# Reviewing a nanobody design against a Paenalcaligenes HIT domain protein

The target is a HIT domain-containing protein from Paenalcaligenes.

Target sequence: MFELHPALQADTFFLGQLELCDVLLNNNSSYLWVILVPRRAEIREIYELSLTDQQQLMMECSHVSEKLARYSTANKMNLAAFGNQVPQLHLHIIARHHVDPAWPQPAWLNLATQPYERQKAQALLQDLRQLLGV

Starting nanobody, numbered sequentially along the chain: QVQLVESGGGLVQPGGSLRLSCAASRSIDSINAMGWYRQAPGKERESVASHVVGLPPLYADSVKGRFTISRDNAKNTVYLQMNSLKPEDTAVYYCTTYDKGLNEHSWGQGTQVTVSS

Predicted complex (target, then binder):
Amino acid sequence: MFELHPALQADTFFLGQLELCDVLLNNNSSYLWVILVPRRAEIREIYELSLTDQQQLMMECSHVSEKLARYSTANKMNLAAFGNQVPQLHLHIIARHHVDPAWPQPAWLNLATQPYERQKAQALLQDLRQLLGV
Amino acid sequence: QVQLVESGGGLVQPGGSLRLSCAASRSIDSINAMGWYRQAPGKERESVASHVVGLPPLYADSVKGRFTISRDNAKNTVYLQMNSLKPEDTAVYYCTTYDKGLNEHSWGQGTQVTVSS
């Protein structure tokens, strides 16, 4: 049975579901940062997915990436999969701006986390659900 | 199409202030991202300030503490307040927006800022 890892639940807001992936907003307002989690049990790595699911995963990553890039006027999009602490397969999609705090370094290196303010988070979640079709 | 028109540029002495305005031809209520870029002669265009609604505004290191991006929806205008201006701030400044309701990116024509003694 697929279950979203507790750490992913704790550190994010649930946006909704695409065909394959749960879509999460990372609770760090320093970046517009979405996470996709394929809803397949016991999957740790992309190569463990069926070929069809691998293709679907890439299509969903591309869809989300394009929508976020337009929404945020990003200078660049980053796509990453790591998972050294949370082994459940999840893909990070991060809008990058030349003026963002870590530019040009990876956003995921031990930077200070700034949680969203509650009202701003709720408004952003509404926008992103409409934007992403979730 | 939304048109953006920048104004408020001009000649100013070092240490002075200017407020740039970016007037939109339509309501900006659905603008969810806005920014200011600048381009000095012979240099590449660079981001100066960026704001995605829901996130904190971001600034280039060279202008942090001196420049502030803001907006006034009643006036359909985006602003850049520029304080403590330096000669290296001399550039053409461009406003940009993304309207989520229209799914539309827009750029202004630019306004010249010259900081000189």

All structures and outcomes here are model predictions, with no experimental measurement behind them.

## Step 1: Lys100 to Arg and His105 to Thr

Changing Lys100 to Arg and His105 to Thr, both in the binder's CDR3, gives a design that scores below the starting nanobody, which remains the reference. Arg100 keeps the salt bridge to the target's Asp127 but gives up lysine's packing against that residue and Tyr71. His105 rests on the target's Arg70 and Thr73, whereas the shorter threonine makes no lasting contact. Either loss could be responsible.

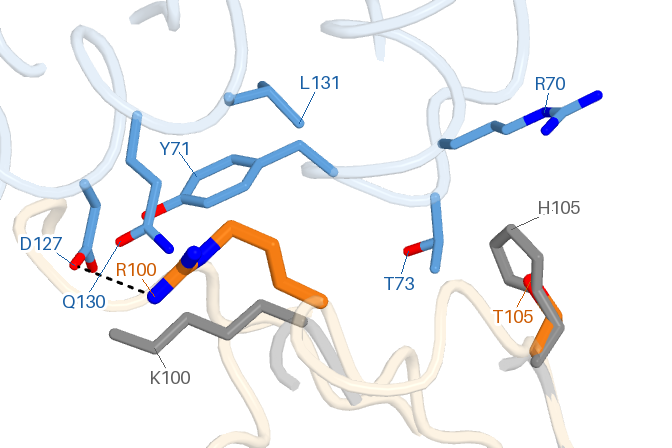
Lys100 to Arg and His105 to Thr near the target's Arg70, Tyr71, Thr73 and Asp127, with old side chains in gray, new ones in orange and target residues in blue. These views use one predicted model apiece and draw its polar contacts as dashes; the discussion ignores those that don't recur across predictions.

## Step 2: Asn103 to Glu

Asn103 to Glu, in CDR3, is predicted to boost binding, and this design becomes the reference. The asparagine only grazes the target's Arg70, and the glutamate has no persistent partner. A negative charge near an arginine could be favorable, but the contacts do not explain the gain.

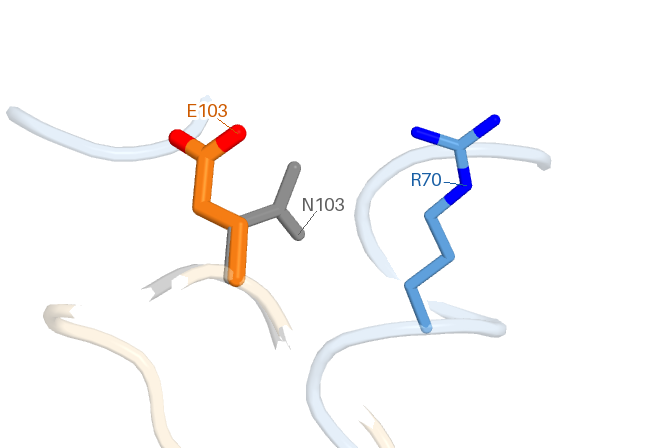
Asn103 to Glu, shown with the target's Arg70.

## Step 3: Ala33 to Val and Pro56 to Ala

With Ala33 to Val in CDR1 and Pro56 to Ala in CDR2, the design scores above the reference, so both changes carry forward. Valine keeps alanine's contact with the target's Ser72 while offering more nonpolar surface. Ala56 lies against the target's Ser29, as proline does, and adds a backbone-to-backbone hydrogen bond with it. Proline has no amide hydrogen to donate, so replacing it plausibly permits this bond.

Elsewhere, the binder's Leu55 gains contact with the target's Leu124, while framework Tyr37 loses its hydrogen bond to the target's Asn75 and His105 leaves Arg70. Neither change can be credited alone.

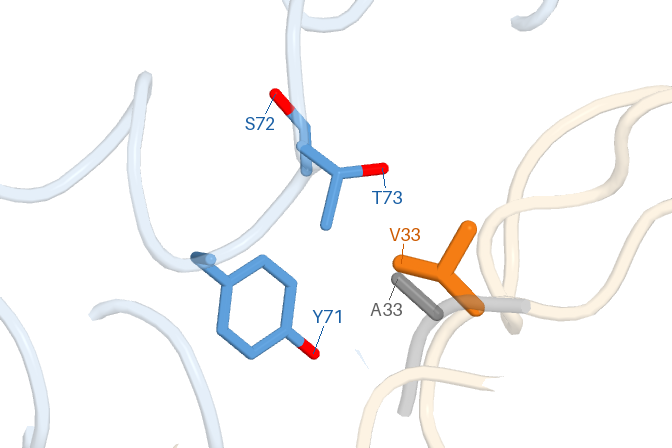
Ala33 to Val beside the target's Tyr71, Ser72 and Thr73.

## Step 4: Asn32 to Leu

Asn32 to Leu, in CDR1, is predicted to diminish binding and is dropped. Asn32 packs against the target's Tyr71 and hydrogen-bonds to its backbone. Leucine cannot make that bond and settles instead against the target's helical residues Ala123, Leu124 and Asp127. The pose shifts: the binder's Val33 and Val52 both leave Ser72, and its Leu55 leaves Leu124. New contacts, including binder Val53 with target Lys120, apparently do not compensate.

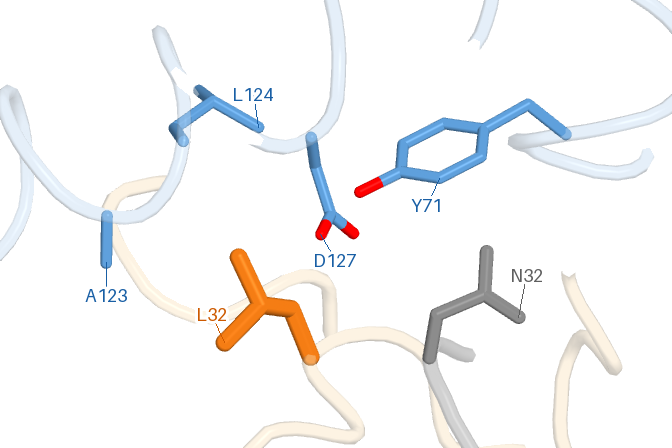
Asn32 to Leu among the target's Tyr71, Ala123, Leu124 and Asp127.

## Step 5: Asn32 to Ser

Asn32 to Ser scores far below the reference. Serine is polar and does form a hydrogen bond, but to the target's Asp127 rather than the Tyr71 backbone. The binder's Val33 and Val52 again lose Ser72, and its Tyr98 loses Thr73. A hydrogen bond to a different partner seems a poor substitute for the original.

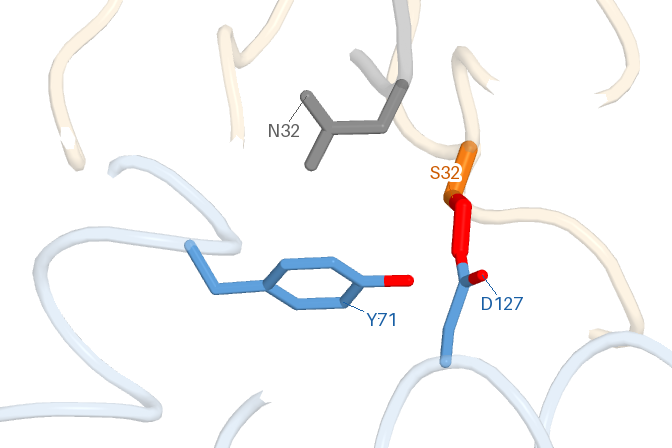
Asn32 to Ser with the target's Tyr71 and Asp127.

## Step 6: Asn32 to Val

The design carrying Asn32 to Val also falls below the reference. Valine preserves the packing against the target's Tyr71 but has no polar group for its backbone. Leucine, serine and valine all forfeit that hydrogen bond, which suggests that asparagine's amide helps anchor CDR1. Asn32 stays.

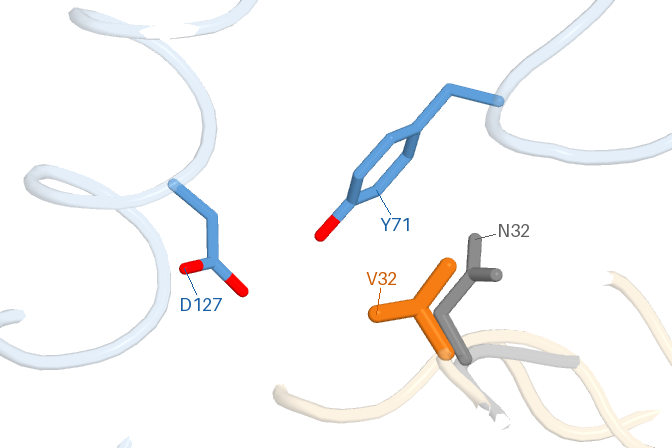
Asn32 to Val with the target's Tyr71 and Asp127.

## Step 7: Gly54 to Asn and Gly101 to Arg

Together, Gly54 to Asn in CDR2 and Gly101 to Arg in CDR3 are predicted to boost binding, making this design the new reference. Gly54 merely brushes the target's Tyr116 and Lys120, whereas asparagine supplies a side chain that packs against Lys120, its polar tip well suited to a charged surface. Position 101 has no stable contact before or after. Asn54 offers the more visible explanation, but the pairing leaves its share uncertain.

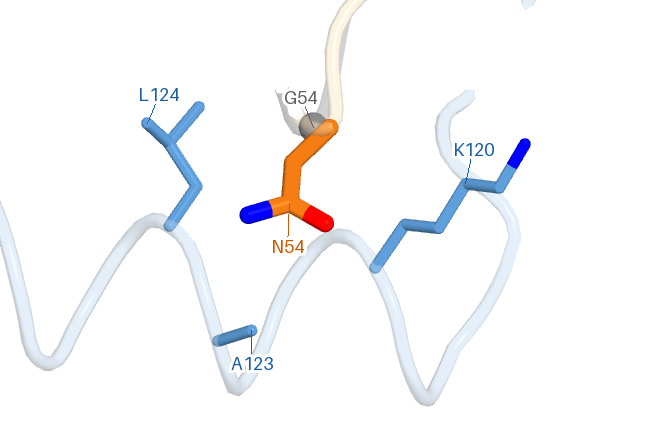
Gly54 to Asn near the target's Lys120, Ala123 and Leu124.

## Step 8: Val52 to Asn

Val52 to Asn, in CDR2, is predicted to diminish binding sharply. Val52 sits against the target's Tyr71 and Ser72, and with asparagine the complex cannot be modelled with confidence. One likely reason is that an amide is costly to bury where a nonpolar side chain fits, though there are no reliable new contacts to check this against.

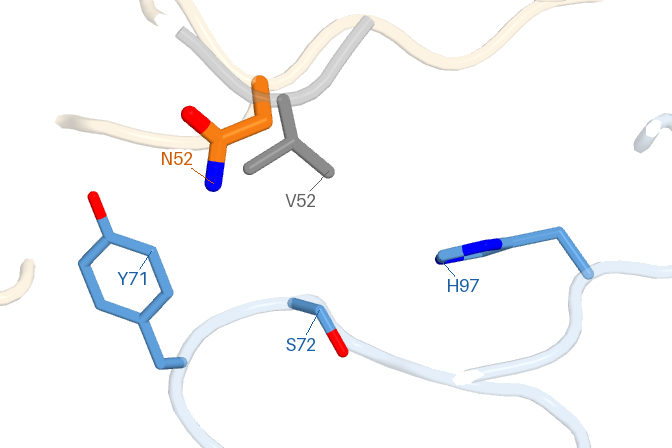
Val52 to Asn with the target's Tyr71, Ser72 and His97.

## Step 9: Val33 to Asp and Asn54 to Val

Combining Val33 to Asp with Asn54 to Val puts the score far below the reference. In the reference, Val33 packs against the target's Ser72 and Thr73, and Asn54 against Lys120. The variant has no dependable pose. Burying a charge at position 33 is a plausible cause, but the change at 54 may also contribute.

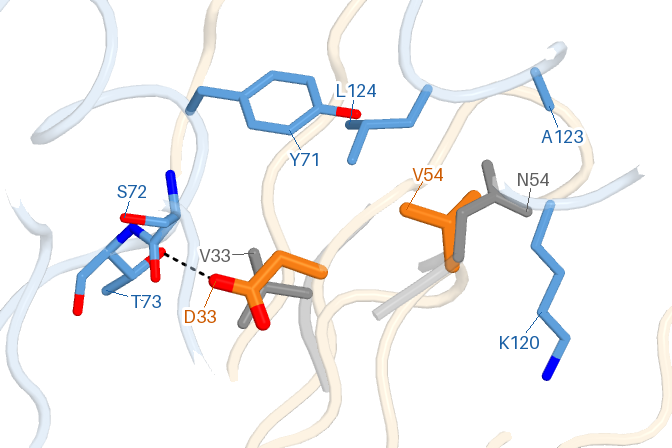
Val33 to Asp and Asn54 to Val, with the target's Tyr71, Ser72, Thr73, Lys120, Ala123 and Leu124.

## Step 10: Ser50 to Asp and Ala56 to Gly

Two CDR2 changes, Ser50 to Asp and Ala56 to Gly, yield a design that scores below the reference. Ser50 only skims the target's His97 and Val99, while aspartate packs against His97 and hydrogen-bonds to it. Gly56 retains the backbone bond to the target's Ser29 but loses alanine's packing there. The missing methyl group, a looser loop or the cost of stripping water from aspartate may outweigh the added bond.

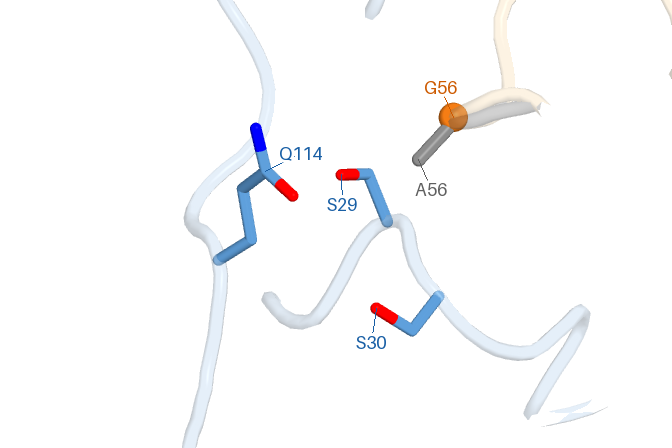
Ala56 to Gly near the target's Ser29, Ser30 and Gln114.

## Step 11: Leu55 to Val and Lys100 to Met

A large drop in predicted binding follows Leu55 to Val, in CDR2, paired with Lys100 to Met. Leu55 nestles into a largely hydrophobic patch formed by the target's Ser29, Tyr31, Leu32, Tyr116 and Leu124, which the shorter valine hardly reaches. Met100 trades the Asp127 salt bridge for packing against the target's Arg70, Tyr71 and Leu131, and the binder's Tyr98 loses Arg70. Both changes remove a well-matched interaction, so either could drive the decline.

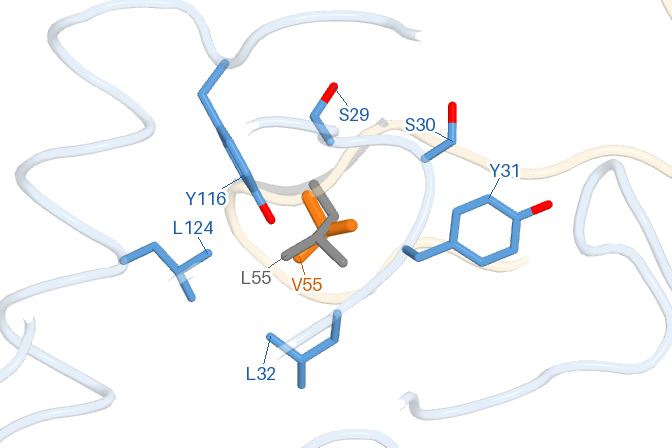
Leu55 to Val amid the target's Ser29, Ser30, Tyr31, Leu32, Tyr116 and Leu124.

## Step 12: Val33 to Ile

Val33 to Ile scores below the reference. Isoleucine touches the same target residues as valine, Ser72 and Thr73, but the binder's Val52 loses Tyr71 and its Tyr98 loses Arg70. The extra carbon may push neighboring side chains off the target.

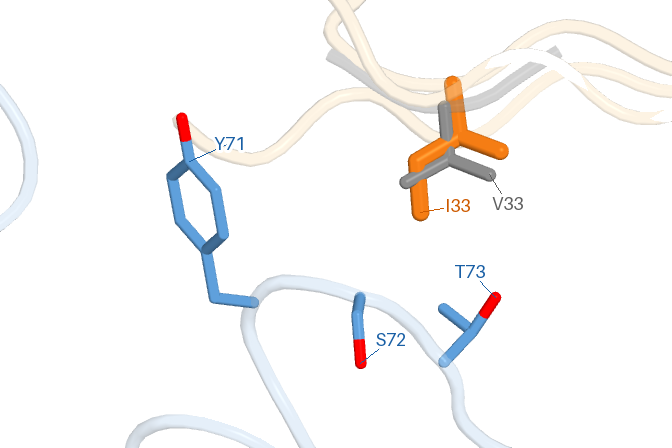
Val33 to Ile beside the target's Tyr71, Ser72 and Thr73.

## Step 13: Leu55 to Arg

Leu55 to Arg is predicted to diminish binding greatly. Arginine still packs against the target's Tyr31, Leu32 and Tyr116, and it hydrogen-bonds to the backbone of Ser29 and Ser30. However, leucine's contact with Leu124 disappears, and the binder's Ala56 loses both its backbone bond and its packing with Ser29. The long, charged side chain appears to suit this patch poorly and to displace its neighbor.

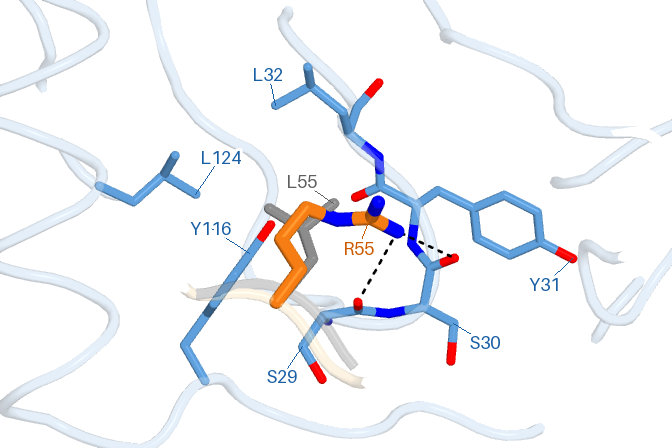
Leu55 to Arg amid the target's Ser29, Ser30, Tyr31, Leu32, Tyr116 and Leu124.

## Step 14: Leu58 to Ile and Lys100 to Arg

Leu58 to Ile, in CDR2, together with Lys100 to Arg scores below the reference. Isoleucine keeps leucine's contacts with the target's Val99 and Asp100 and adds His97. Arg100 lies against the target's Tyr71, this time without the Asp127 salt bridge, and the binder's Tyr98 loses Arg70. The missing bridge is a reasonable suspect, although arginine retains it in step 1, which also scores lower, and is never tested alone.

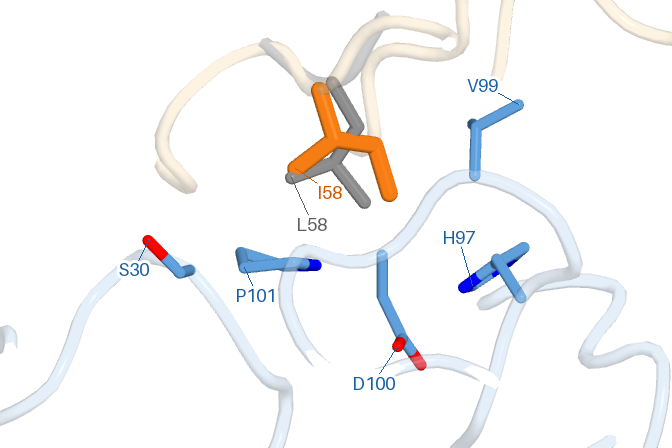
Leu58 to Ile near the target's His97, Val99, Asp100 and Pro101.

## Step 15: Val33 to Leu

With Val33 to Leu, the design lands far below the reference. Leucine keeps contact with the target's Ser72 but loses Thr73. Alongside the isoleucine result, this suggests a tight space that takes valine more readily than a larger side chain, though the lost contact alone hardly explains so steep a fall.

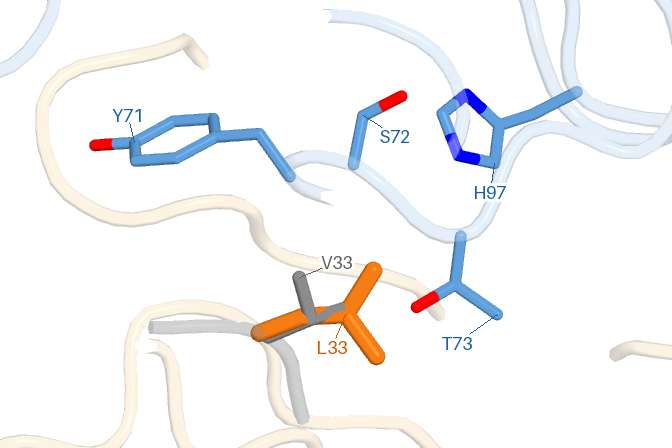
Val33 to Leu with the target's Tyr71, Ser72, Thr73 and His97.

## The final design

The best design is the reference from step 7. It carries Ala33 to Val, Gly54 to Asn, Pro56 to Ala, Gly101 to Arg and Asn103 to Glu. It scores far above the starting nanobody, and its interface is predicted with confidence.

Final sequence: QVQLVESGGGLVQPGGSLRLSCAASRSIDSINVMGWYRQAPGKERESVASHVVNLAPLYADSVKGRFTISRDNAKNTVYLQMNSLKPEDTAVYYCTTYDKRLEEHSWGQGTQVTVSS

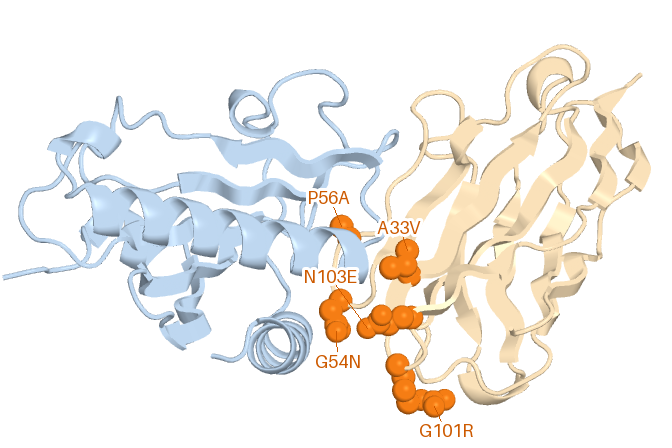
The final complex, with the target in pale blue, the binder in pale orange and side chains that differ from the start as orange spheres.

## What this target wants from a binder

Around the target's Tyr71, Ser72 and Thr73, the predictions favor Asn32 for its hydrogen bond to the Tyr71 backbone, flanked by compact valines at binder positions 33 and 52. In CDR2, they favor Leu55 in the patch of target Tyr31, Leu32, Tyr116 and Leu124, and Ala56 for both backbone bonding and packing with Ser29.

With support only from paired changes, they also favor binder Asn54 against target Lys120, Leu58 against Val99 and Asp100, Lys100 bridging to Asp127, and His105 on Thr73. The binder's Tyr98, never varied, packs against Arg70 and Thr73. Arg101 and Glu103 are retained without a clear contact role.

The predictions disfavor losing the amide at binder position 32, going larger than valine at 33, placing asparagine at 52 or putting arginine at 55. A charge at 33 and a shorter side chain at 55 are also suspect. New hydrogen bonds, as with Ser32 and Arg55, are not predicted to pay off when they displace the contacts already in place.